# A nanobody against a DUF2185 domain-containing protein

The target was a DUF2185 domain-containing protein from the PVC group.

Target sequence: MAIAPLKPDLPNPWPFDQPPNCAVFTTVHVMRQGKAITHIFHDEDDHGWQFHYPGAKTTSDLMIVALKEIYFHDPTVIEVADLLPGWKAVRSNVGAPWKREKNEPDSPQSTLSQS

Starting nanobody, numbered sequentially along the chain: EVQLVESGGGLVQPGGSLRLSCAASGVTLSGYSAGWFRQAPGKGREFVATHRITRKGTRTNYADSVKGRFTISRDNAGNSVYLQMNSLRAEDTAVYYCLFFQIAYARNAEEYFYWGQGTQVTVSS

In silico complex, binder last:
């Protein structure tokens, strides 16, 4: 019988510029289908956060979760918690170094943040 | 206490229309983005629509499966959000949930997510 996992303590101080219980965007690929978080966006328009695995994606795959749930899912996201608004962080998989770059306005991963 | 009360669900024939309402009490909608999700039997919750508040205005997004048929709207004075559903199909059968959410810190927010309890939509001949 599987026992529900205990949620780890949150880092103190909390390293993101948004509170642990604020809403962030992610996808079913990340949260339900075992794909690694490899693309993180910190949106300029609303200072929000998005956590993605690149691949074929429809808008039907969108999920909205609390930021702390992303941390529980993959604690390594805190490595880029200081990412500036308007920037993205990309890595090839968990354990690889993050590369930070300015977010291009028309990328598919940034469409939810465009005005 | 905060409550989101969904209404307007029911049984409808294919091609018919329904208008879902989500009325909030205990929280002011104007400080929140809103959305609709749905859950069919045996499936996880699926995105339907959002009406987001950003620093540059508002944006709407729709799942590809509902574009052109569904319209999200909000009435800040009535503290409500709506989903107009036209040209309904059997695959739209689901429990529909409204969601109020905030992406960034809001000074007056006590919570950053509120979910409704859901309203059933059944599309059947």
């Amino acid at each position: 019988m599987a026992i529900a996992p205990l949620k780890p303590d949150l880092p103190n101080p909390w390293p993101f510029d948004q509170p642990p219980n604020c809403a962030v965007f992610t996808t079913v690929h990340v949260m339900r289908q075992g794909k690694a978080i490899t693309h993180i966006f910190h949106d300029e328009d609303d200072h929000g956060w998005q956590f993605h695995y690149p691949g074929a994606k429809t808008t039907s795959d969108l999920m909205i979760v609390a930021l702390k749930e992303i941390y529980f899912h993959d604690p390594t996201v805190i490595e880029v918690a200081d990412l500036l608004p308007g920037w993205k962080a990309v890595r090839s998989n968990v354990g690889a170094p993050w590369k930070r770059e300015k977010n291009e306005p028309d990328s598919p991963q940034s469409t939810l943040s465009q005005s | 206490e905060v409550q989101l009360v969904e209404s307007g669900g029911g049984l409808v024939q294919p091609g018919g229309s329904l208008r879902l309402s989500c009325a909030a009490s205990g929280v002011t909608l104007s400080g929140y983005s809103a959305g609709w999700f749905r859950q069919a039997p045996g499936k996880g919750r699926e995105f339907v629509a959002t009406h987001r508040i950003t620093r540059k205005g508002t944006r709407t997004n729709y799942a590809d499966s509902v574009k052109g048929r569904f319209t999200i709207s909000r009435d800040n004075a009535g503290n409500s959000v709506y989903l107009q559903m036209n040209s309904l199909r059997a695959e739209d059968t689901a429990v529909y949930y409204c969601l109020f959410f905030q992406i960034a810190y809001a000074r007056n927010a006590e919570e950053y997510f509120y979910w409704g309890q859901g309203t059933q939509v059944t599309v059947s001949s």

Nothing here was measured: all structures and effects on binding are a model's predictions.

## CDR3 and the target strand at Ala23

Round 1 made the swap Ile103→Asp in the binder's CDR3, and the modelled interface deteriorated sharply. Isoleucine had rested against target Phe25, Asp46 and Gly48, whereas the variant could not be placed reliably on the target. A carboxylate probably suited neither the aromatic ring nor the like charge of Asp46. The starting design remained the running best.

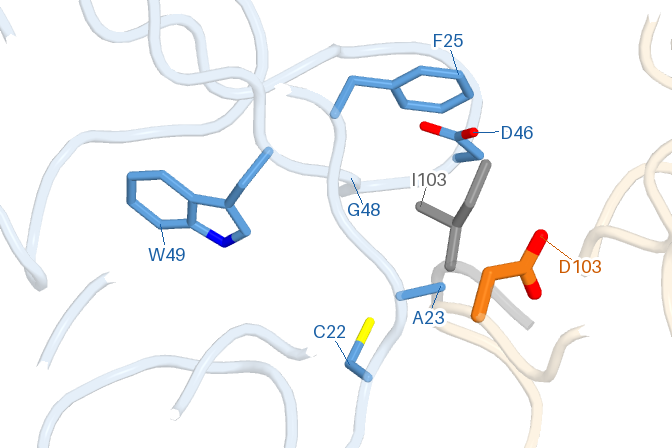
Ile103→Asp near target Phe25, Asp46 and Gly48, with the old side chain in gray, the new one in orange and target residues in blue. The close-ups each come from a single predicted structure, whose polar contacts are dashed; only those that persist from model to model count as bonds in the text.

In round 2, the CDR3 swap Gln102→Arg ranked higher and became the running best. Both residues made the same backbone-to-backbone hydrogen bond with target Ala23, so the contacts did not explain the gain. A bond between backbones can survive many changes of side chain.

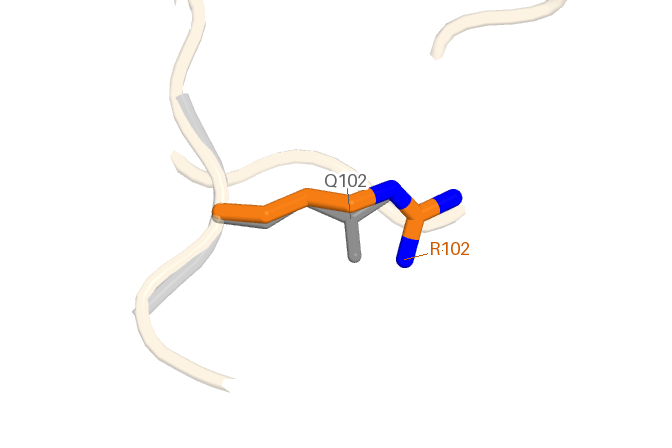
Gln102→Arg, with no target residue close enough to be drawn.

Round 3 paired Arg102→Tyr with Phe113→Tyr, both in CDR3, and the predicted effect was strongly negative. Tyr102 kept the bond to target Ala23. Phe113, however, had nestled among target Cys22, Ala23, Ile64, Val65 and Ala66, while Tyr113 only grazed Ile64. Neighbouring contacts shifted too, and binder Tyr105 lost its hydrogen bond to target Gln18. A hydroxyl may have fitted poorly in this nonpolar patch, but neither swap was tested alone, and both were dropped.

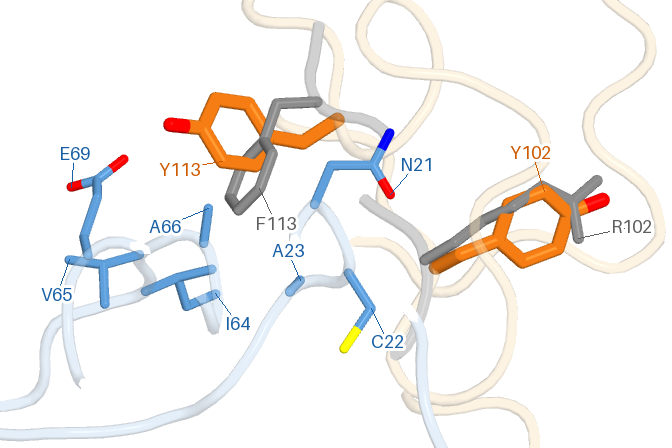
Phe113→Tyr and Arg102→Tyr, with target residues including Cys22, Ala23, Ile64, Val65 and Ala66.

Round 4 combined Ile53→Pro in CDR2 with Phe101→Trp in CDR3, and the design ranked far lower. Ile53 had only brushed target Asp46, but Phe101 had lain against target Ala23, Phe25 and Ile64. The variant had no dependable binding pose. Either the bulkier ring or proline's constraint on the backbone could have been responsible, and neither was kept.

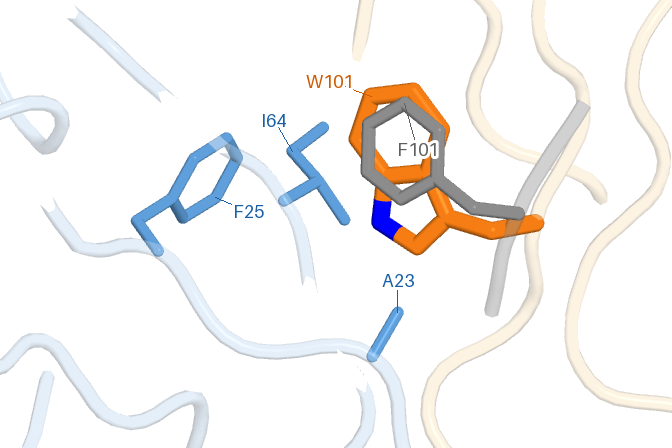
Phe101→Trp beside target Ala23, Phe25 and Ile64.

## CDR3 and the target loop around Asn21

With Arg102→Gln and Arg107→Glu in round 5, the modelled interface was essentially unchanged, and the running best stayed as it was. Gln102 retained the backbone bond to target Ala23, and CDR3 position 107 made no lasting target contact with either charge. Undoing the round 2 swap thus had no clear cost in this pairing, a reason not to read too much into arginine at 102.

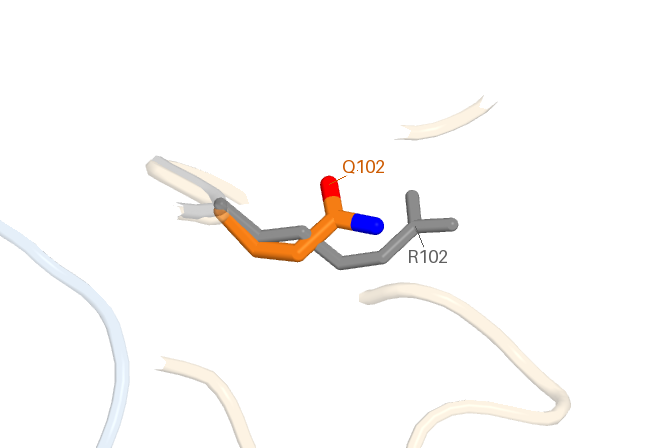
Arg102→Gln, with no target residue near enough to appear.

Round 6 tried Glu110→Asp in CDR3, which ranked about level with the running best and was not adopted. Both acids made only glancing contact with target Asn21. Shortening the side chain while keeping its charge apparently mattered little at the edge of the interface.

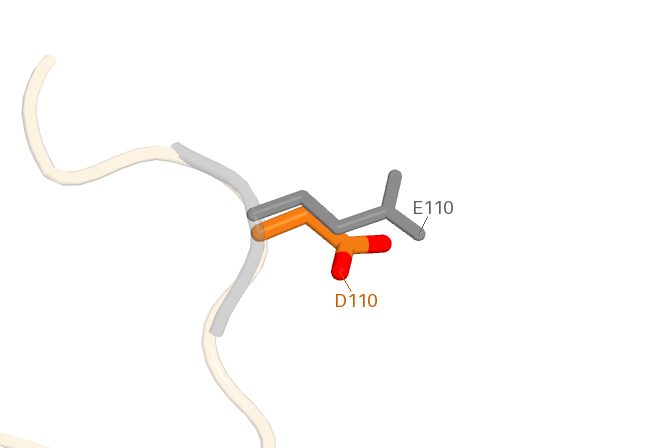
Glu110→Asp, shown without target residues because none is close enough.

The round 7 swap, Tyr112→Leu in CDR3, had a large negative predicted effect and was discarded. Leucine still reached the same target residues as tyrosine: Pro19, Asn21 and Cys22. No lost partner accounted for the drop, though a broad, flat ring may have covered this loop better than a smaller, branched side chain.

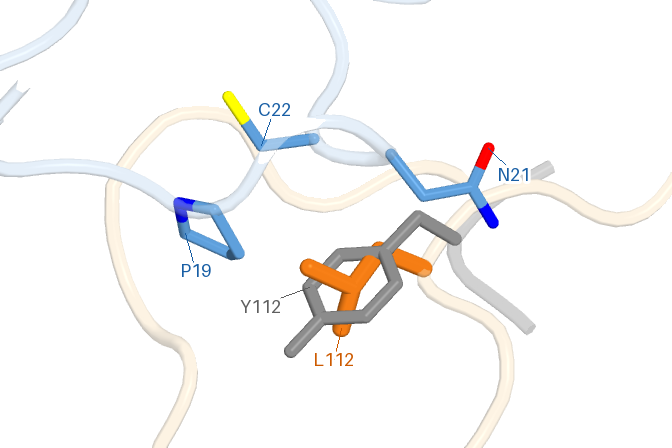
Tyr112→Leu against target Pro19, Asn21 and Cys22.

## The surface around target Phe25

Round 8 introduced Phe101→Tyr, and the design ranked much lower, leaving the running best in place. The ring still met target Ala23, Phe25 and Ile64. Farther along CDR3, the backbone hydrogen bond to target Gln18 passed from Tyr105 to Ala104, and Tyr105 picked up target His47. The added hydroxyl may have been costly to bury among nonpolar residues, and may have nudged the loop.

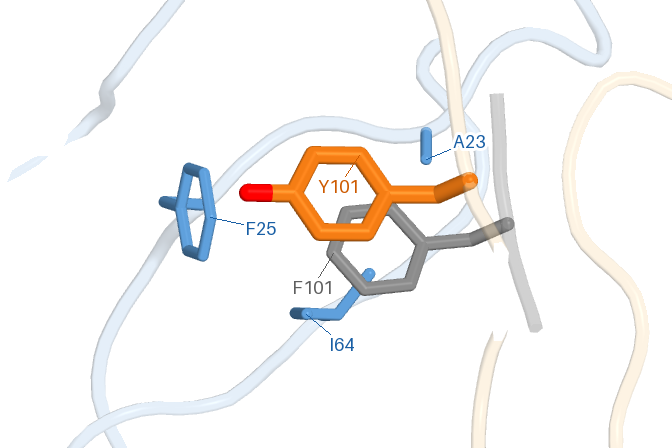
Phe101→Tyr with target Ala23, Phe25 and Ile64.

After Ile103→Lys in round 9, the modelled interface deteriorated badly, and the swap was dropped. Lysine touched target Cys22 and Gly48 but gave up Phe25 and Asp46, forming no salt bridge with that acid. Binder Arg102 lost its bond to target Ala23, and the bond to target Gln18 again moved from Tyr105 to Ala104. A long, charged side chain seemed to fit poorly here even with an opposite charge nearby.

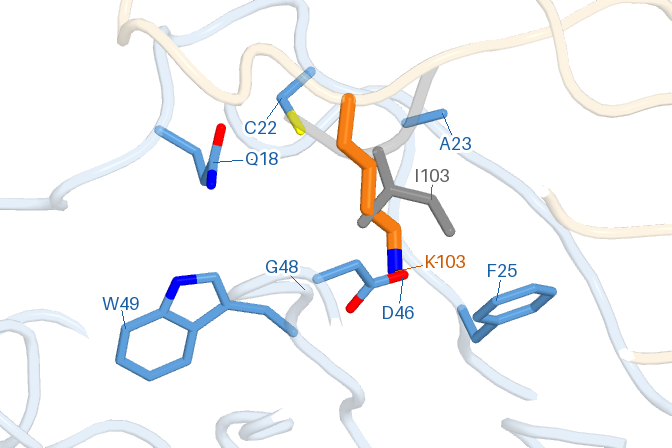
Ile103→Lys among target Cys22, Phe25, Asp46 and Gly48.

Round 10 brought Phe101→Asn and Ile103→Thr together, with a strongly negative predicted effect, and neither was retained. The original residues had jointly covered target Ala23, Phe25, Asp46, Gly48 and Ile64; the variant found no convincing pose. Two smaller, polar side chains probably removed too much hydrophobic contact, although their shares of the loss could not be separated.

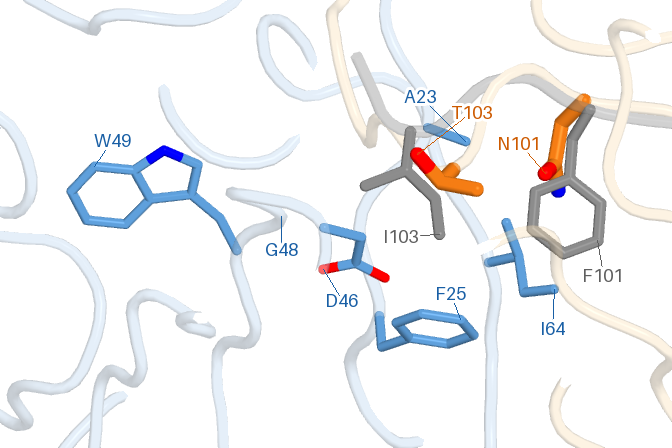
Ile103→Thr and Phe101→Asn, laid onto the earlier design's pose, with target residues including Ala23, Phe25, Asp46 and Ile64.

Round 11 tested Ile103→Val, and the modelled interface improved, making this the running best. Valine kept the contacts with target Asp46 and Gly48 and traded Phe25 for Ala23. Like isoleucine, it is nonpolar and branches next to the backbone, but it is one carbon smaller. It plausibly sat more comfortably in a tight space.

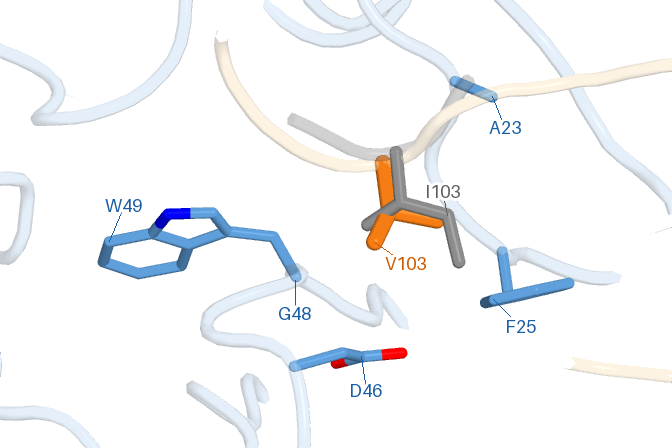
Ile103→Val beside target Ala23, Phe25, Asp46 and Gly48.

## CDR2 and CDR3 along the target's acidic stretch

In round 12, Arg52→Trp in CDR2 and Tyr105→Ser in CDR3 together ranked far lower and were set aside. Arg52 had leaned on target Phe25 and formed salt bridges with target Asp43 and Asp46. Tryptophan touched Phe25 and Leu112 and hydrogen-bonded to Asp46, but had no charge to offer the acids. Ser105 merely skimmed target Gln18, without tyrosine's backbone bond to it or its contact with Pro19. Hydrogen bonds from binder Glu46, Arg55 and Asp64 also disappeared. Either swap could have driven the decline.

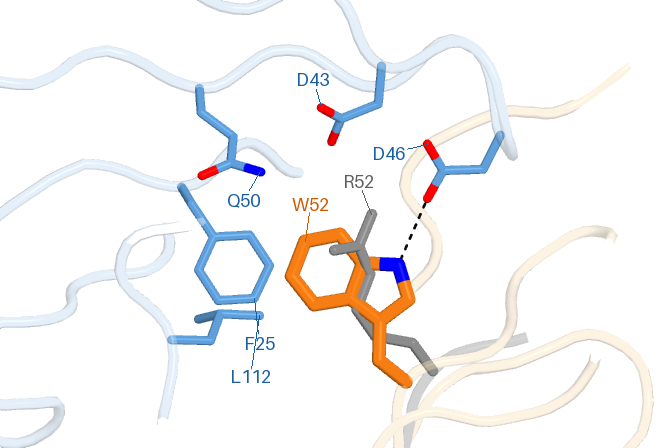
Arg52→Trp with target Phe25, Asp43, Asp46 and Leu112.

Round 13 made the swap Val103→Pro; its predicted effect was heavily negative, and valine stayed. Proline had no stable target contact in place of valine's with Ala23, Asp46 and Gly48. The backbone bonds from binder Arg102 to target Ala23 and from Tyr105 to target Gln18 both vanished, though binder Arg59 gained contact with target Leu112 and Ser113. Proline's ring restricts the backbone and probably reshaped this part of CDR3.

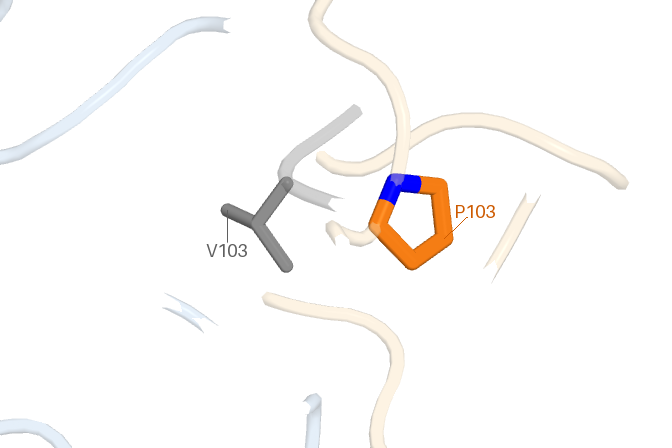
Val103→Pro, with the old binder laid onto the new pose and no target residue close enough to be drawn.

With Phe101→Val in round 14, the modelled interface deteriorated severely, so phenylalanine was kept. No trustworthy pose emerged. Valine was presumably too short to span target Ala23, Phe25 and Ile64 as the ring had. Together with round 8, this suggested that the site needed both aromatic size and a nonpolar tip.

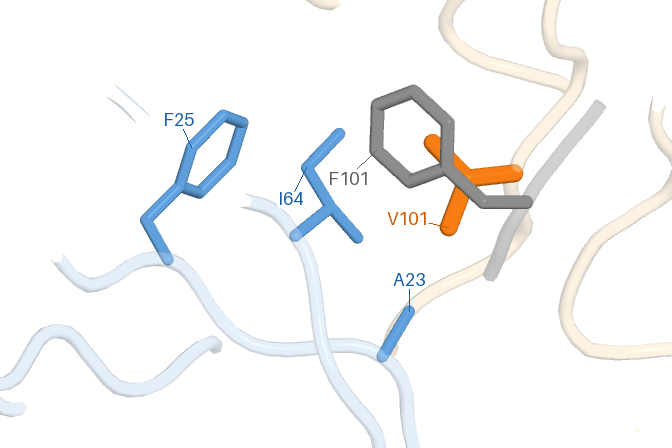
Phe101→Val near target Ala23, Phe25 and Ile64.

Round 15 tried Arg102→Pro, which ranked much lower and was not carried forward. The backbone bond to target Ala23 dwindled to a faint touch, and binder Val103 lost target Ala23, Asp46 and Gly48, despite a few new contacts elsewhere. Glutamine, arginine and tyrosine had each made that bond. Proline lacks a backbone NH and bends the chain, either of which could have broken the pairing.

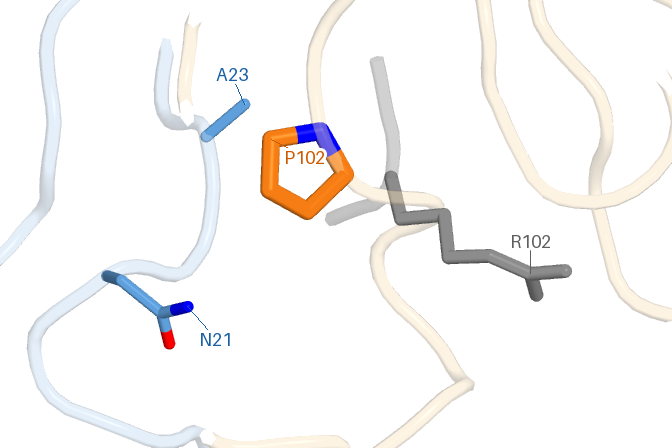
Arg102→Pro next to target Asn21 and Ala23.

The CDR2 swap Arg59→Lys in round 16 had a roughly neutral predicted effect, and the running best kept arginine. Lysine preserved the salt bridge with target Asp45 and the contact with target Gln114, suggesting that either positive side chain could serve. Framework Glu46 of the binder lost touch with target Ser60 at no evident cost.

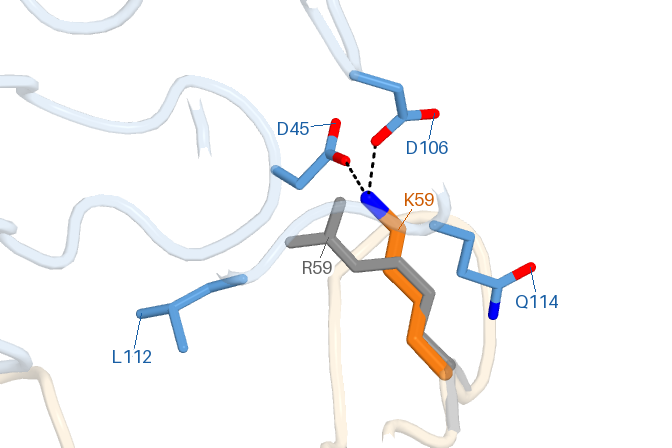
Arg59→Lys with target residues including Asp45 and Gln114.

Round 17 combined Thr28→Asp in CDR1 with Thr54→Ile in CDR2. The predicted effect was positive, and both entered the running best. Position 28 had no consistent target contact before or after, position 54 lay against target Asp45 in both forms, and binder Glu46 again let go of target Ser60. Isoleucine may have offered more surface for packing, but the contacts gave no clear explanation, and neither swap could be credited alone.

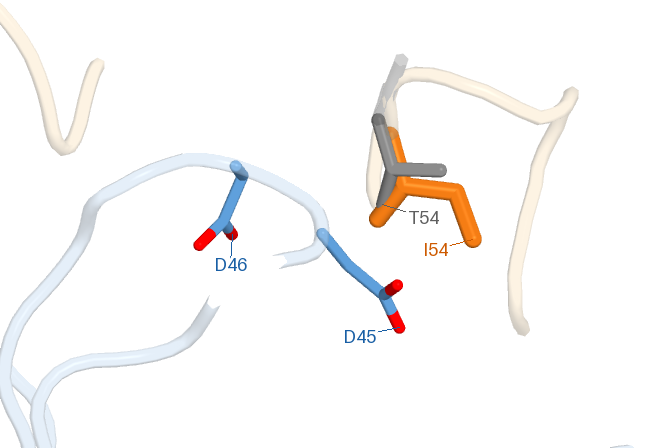
Thr54→Ile beside target Asp45 and Asp46.

## CDR3 beside target Gly48

In round 18, Val103→Ala ranked far lower and was dropped. Valine's firm contacts with target Ala23, Asp46 and Gly48 gave way to light touches on those residues and on Gln18, Cys22 and His47. Trimming isoleucine to valine had helped, but a lone methyl group probably left the space underfilled.

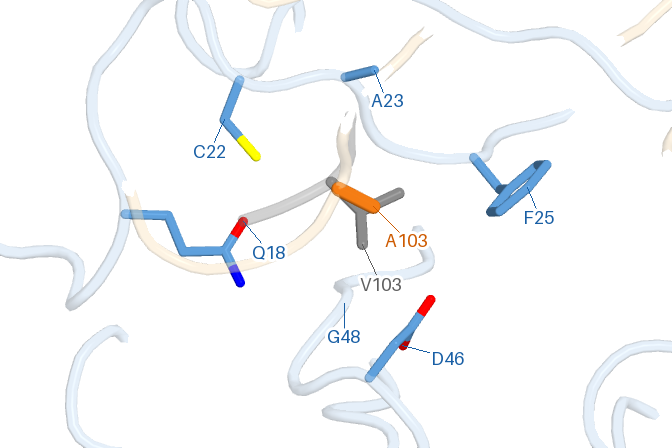
Val103→Ala with target residues including Ala23, Asp46 and Gly48.

Round 19 applied Val103→Pro to the running best, now carrying Asp28 and Ile54, and the modelled interface deteriorated steeply. As in round 13, proline held no lasting target contact, and the backbone bonds to target Ala23 and Gln18 were lost. Binder Tyr105 also left target Pro19. New contacts from binder Glu46, Arg52 and Ile54 did not compensate, and valine was retained.

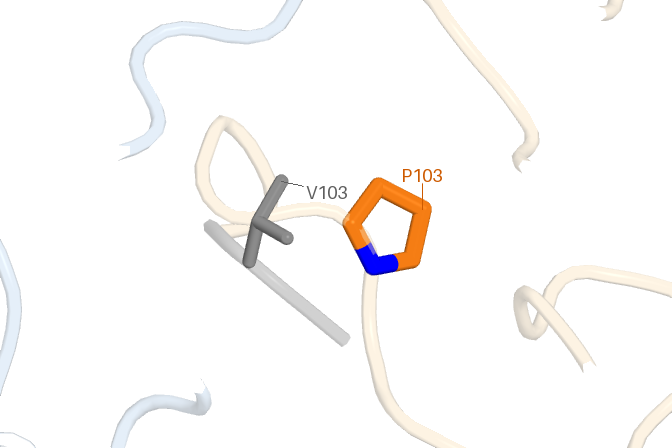
Val103→Pro, with the old binder overlaid on the new pose and no target residue near enough to show.

## The whole interface

The overall best was the round 17 design, carrying Thr28→Asp, Thr54→Ile, Gln102→Arg and Ile103→Val. It ranked far higher than the start, and its interface was predicted with confidence.

Final sequence: EVQLVESGGGLVQPGGSLRLSCAASGVDLSGYSAGWFRQAPGKGREFVATHRIIRKGTRTNYADSVKGRFTISRDNAGNSVYLQMNSLRAEDTAVYYCLFFRVAYARNAEEYFYWGQGTQVTVSS

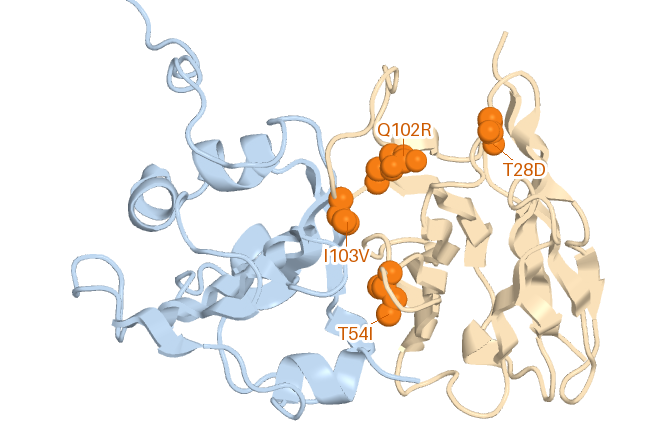
The final complex, with the target in pale blue, the binder in pale orange and side chains that differ from the start as orange spheres.

For this target, the predictions favored a closely fitted, largely nonpolar CDR3. Binder position 101 did best with phenylalanine across target Ala23, Phe25 and Ile64. Position 103 preferred a compact, branched hydrophobic side chain, valine over isoleucine, against target Ala23, Asp46 and Gly48. Position 102 called for a backbone able to pair with target Ala23, with arginine's advantage less certain. Tyrosine was preferred to leucine at 112, over target Pro19, Asn21 and Cys22. Phe113 and Tyr105 also looked worth keeping, though they were changed only in paired swaps.

In CDR2, the favored design met the target's acids with positive charge: Arg52 with Asp46, Arg55 with Glu44, and Arg59, for which lysine served about as well, with Asp45. The binder's Phe37, Phe47 and Leu99, never varied, added packing against target Thr59, Leu62 and Ile64.

The predictions argued against proline at binder positions 102 and 103, a charged residue or alanine at 103, and a hydroxyl or a much smaller side chain at 101.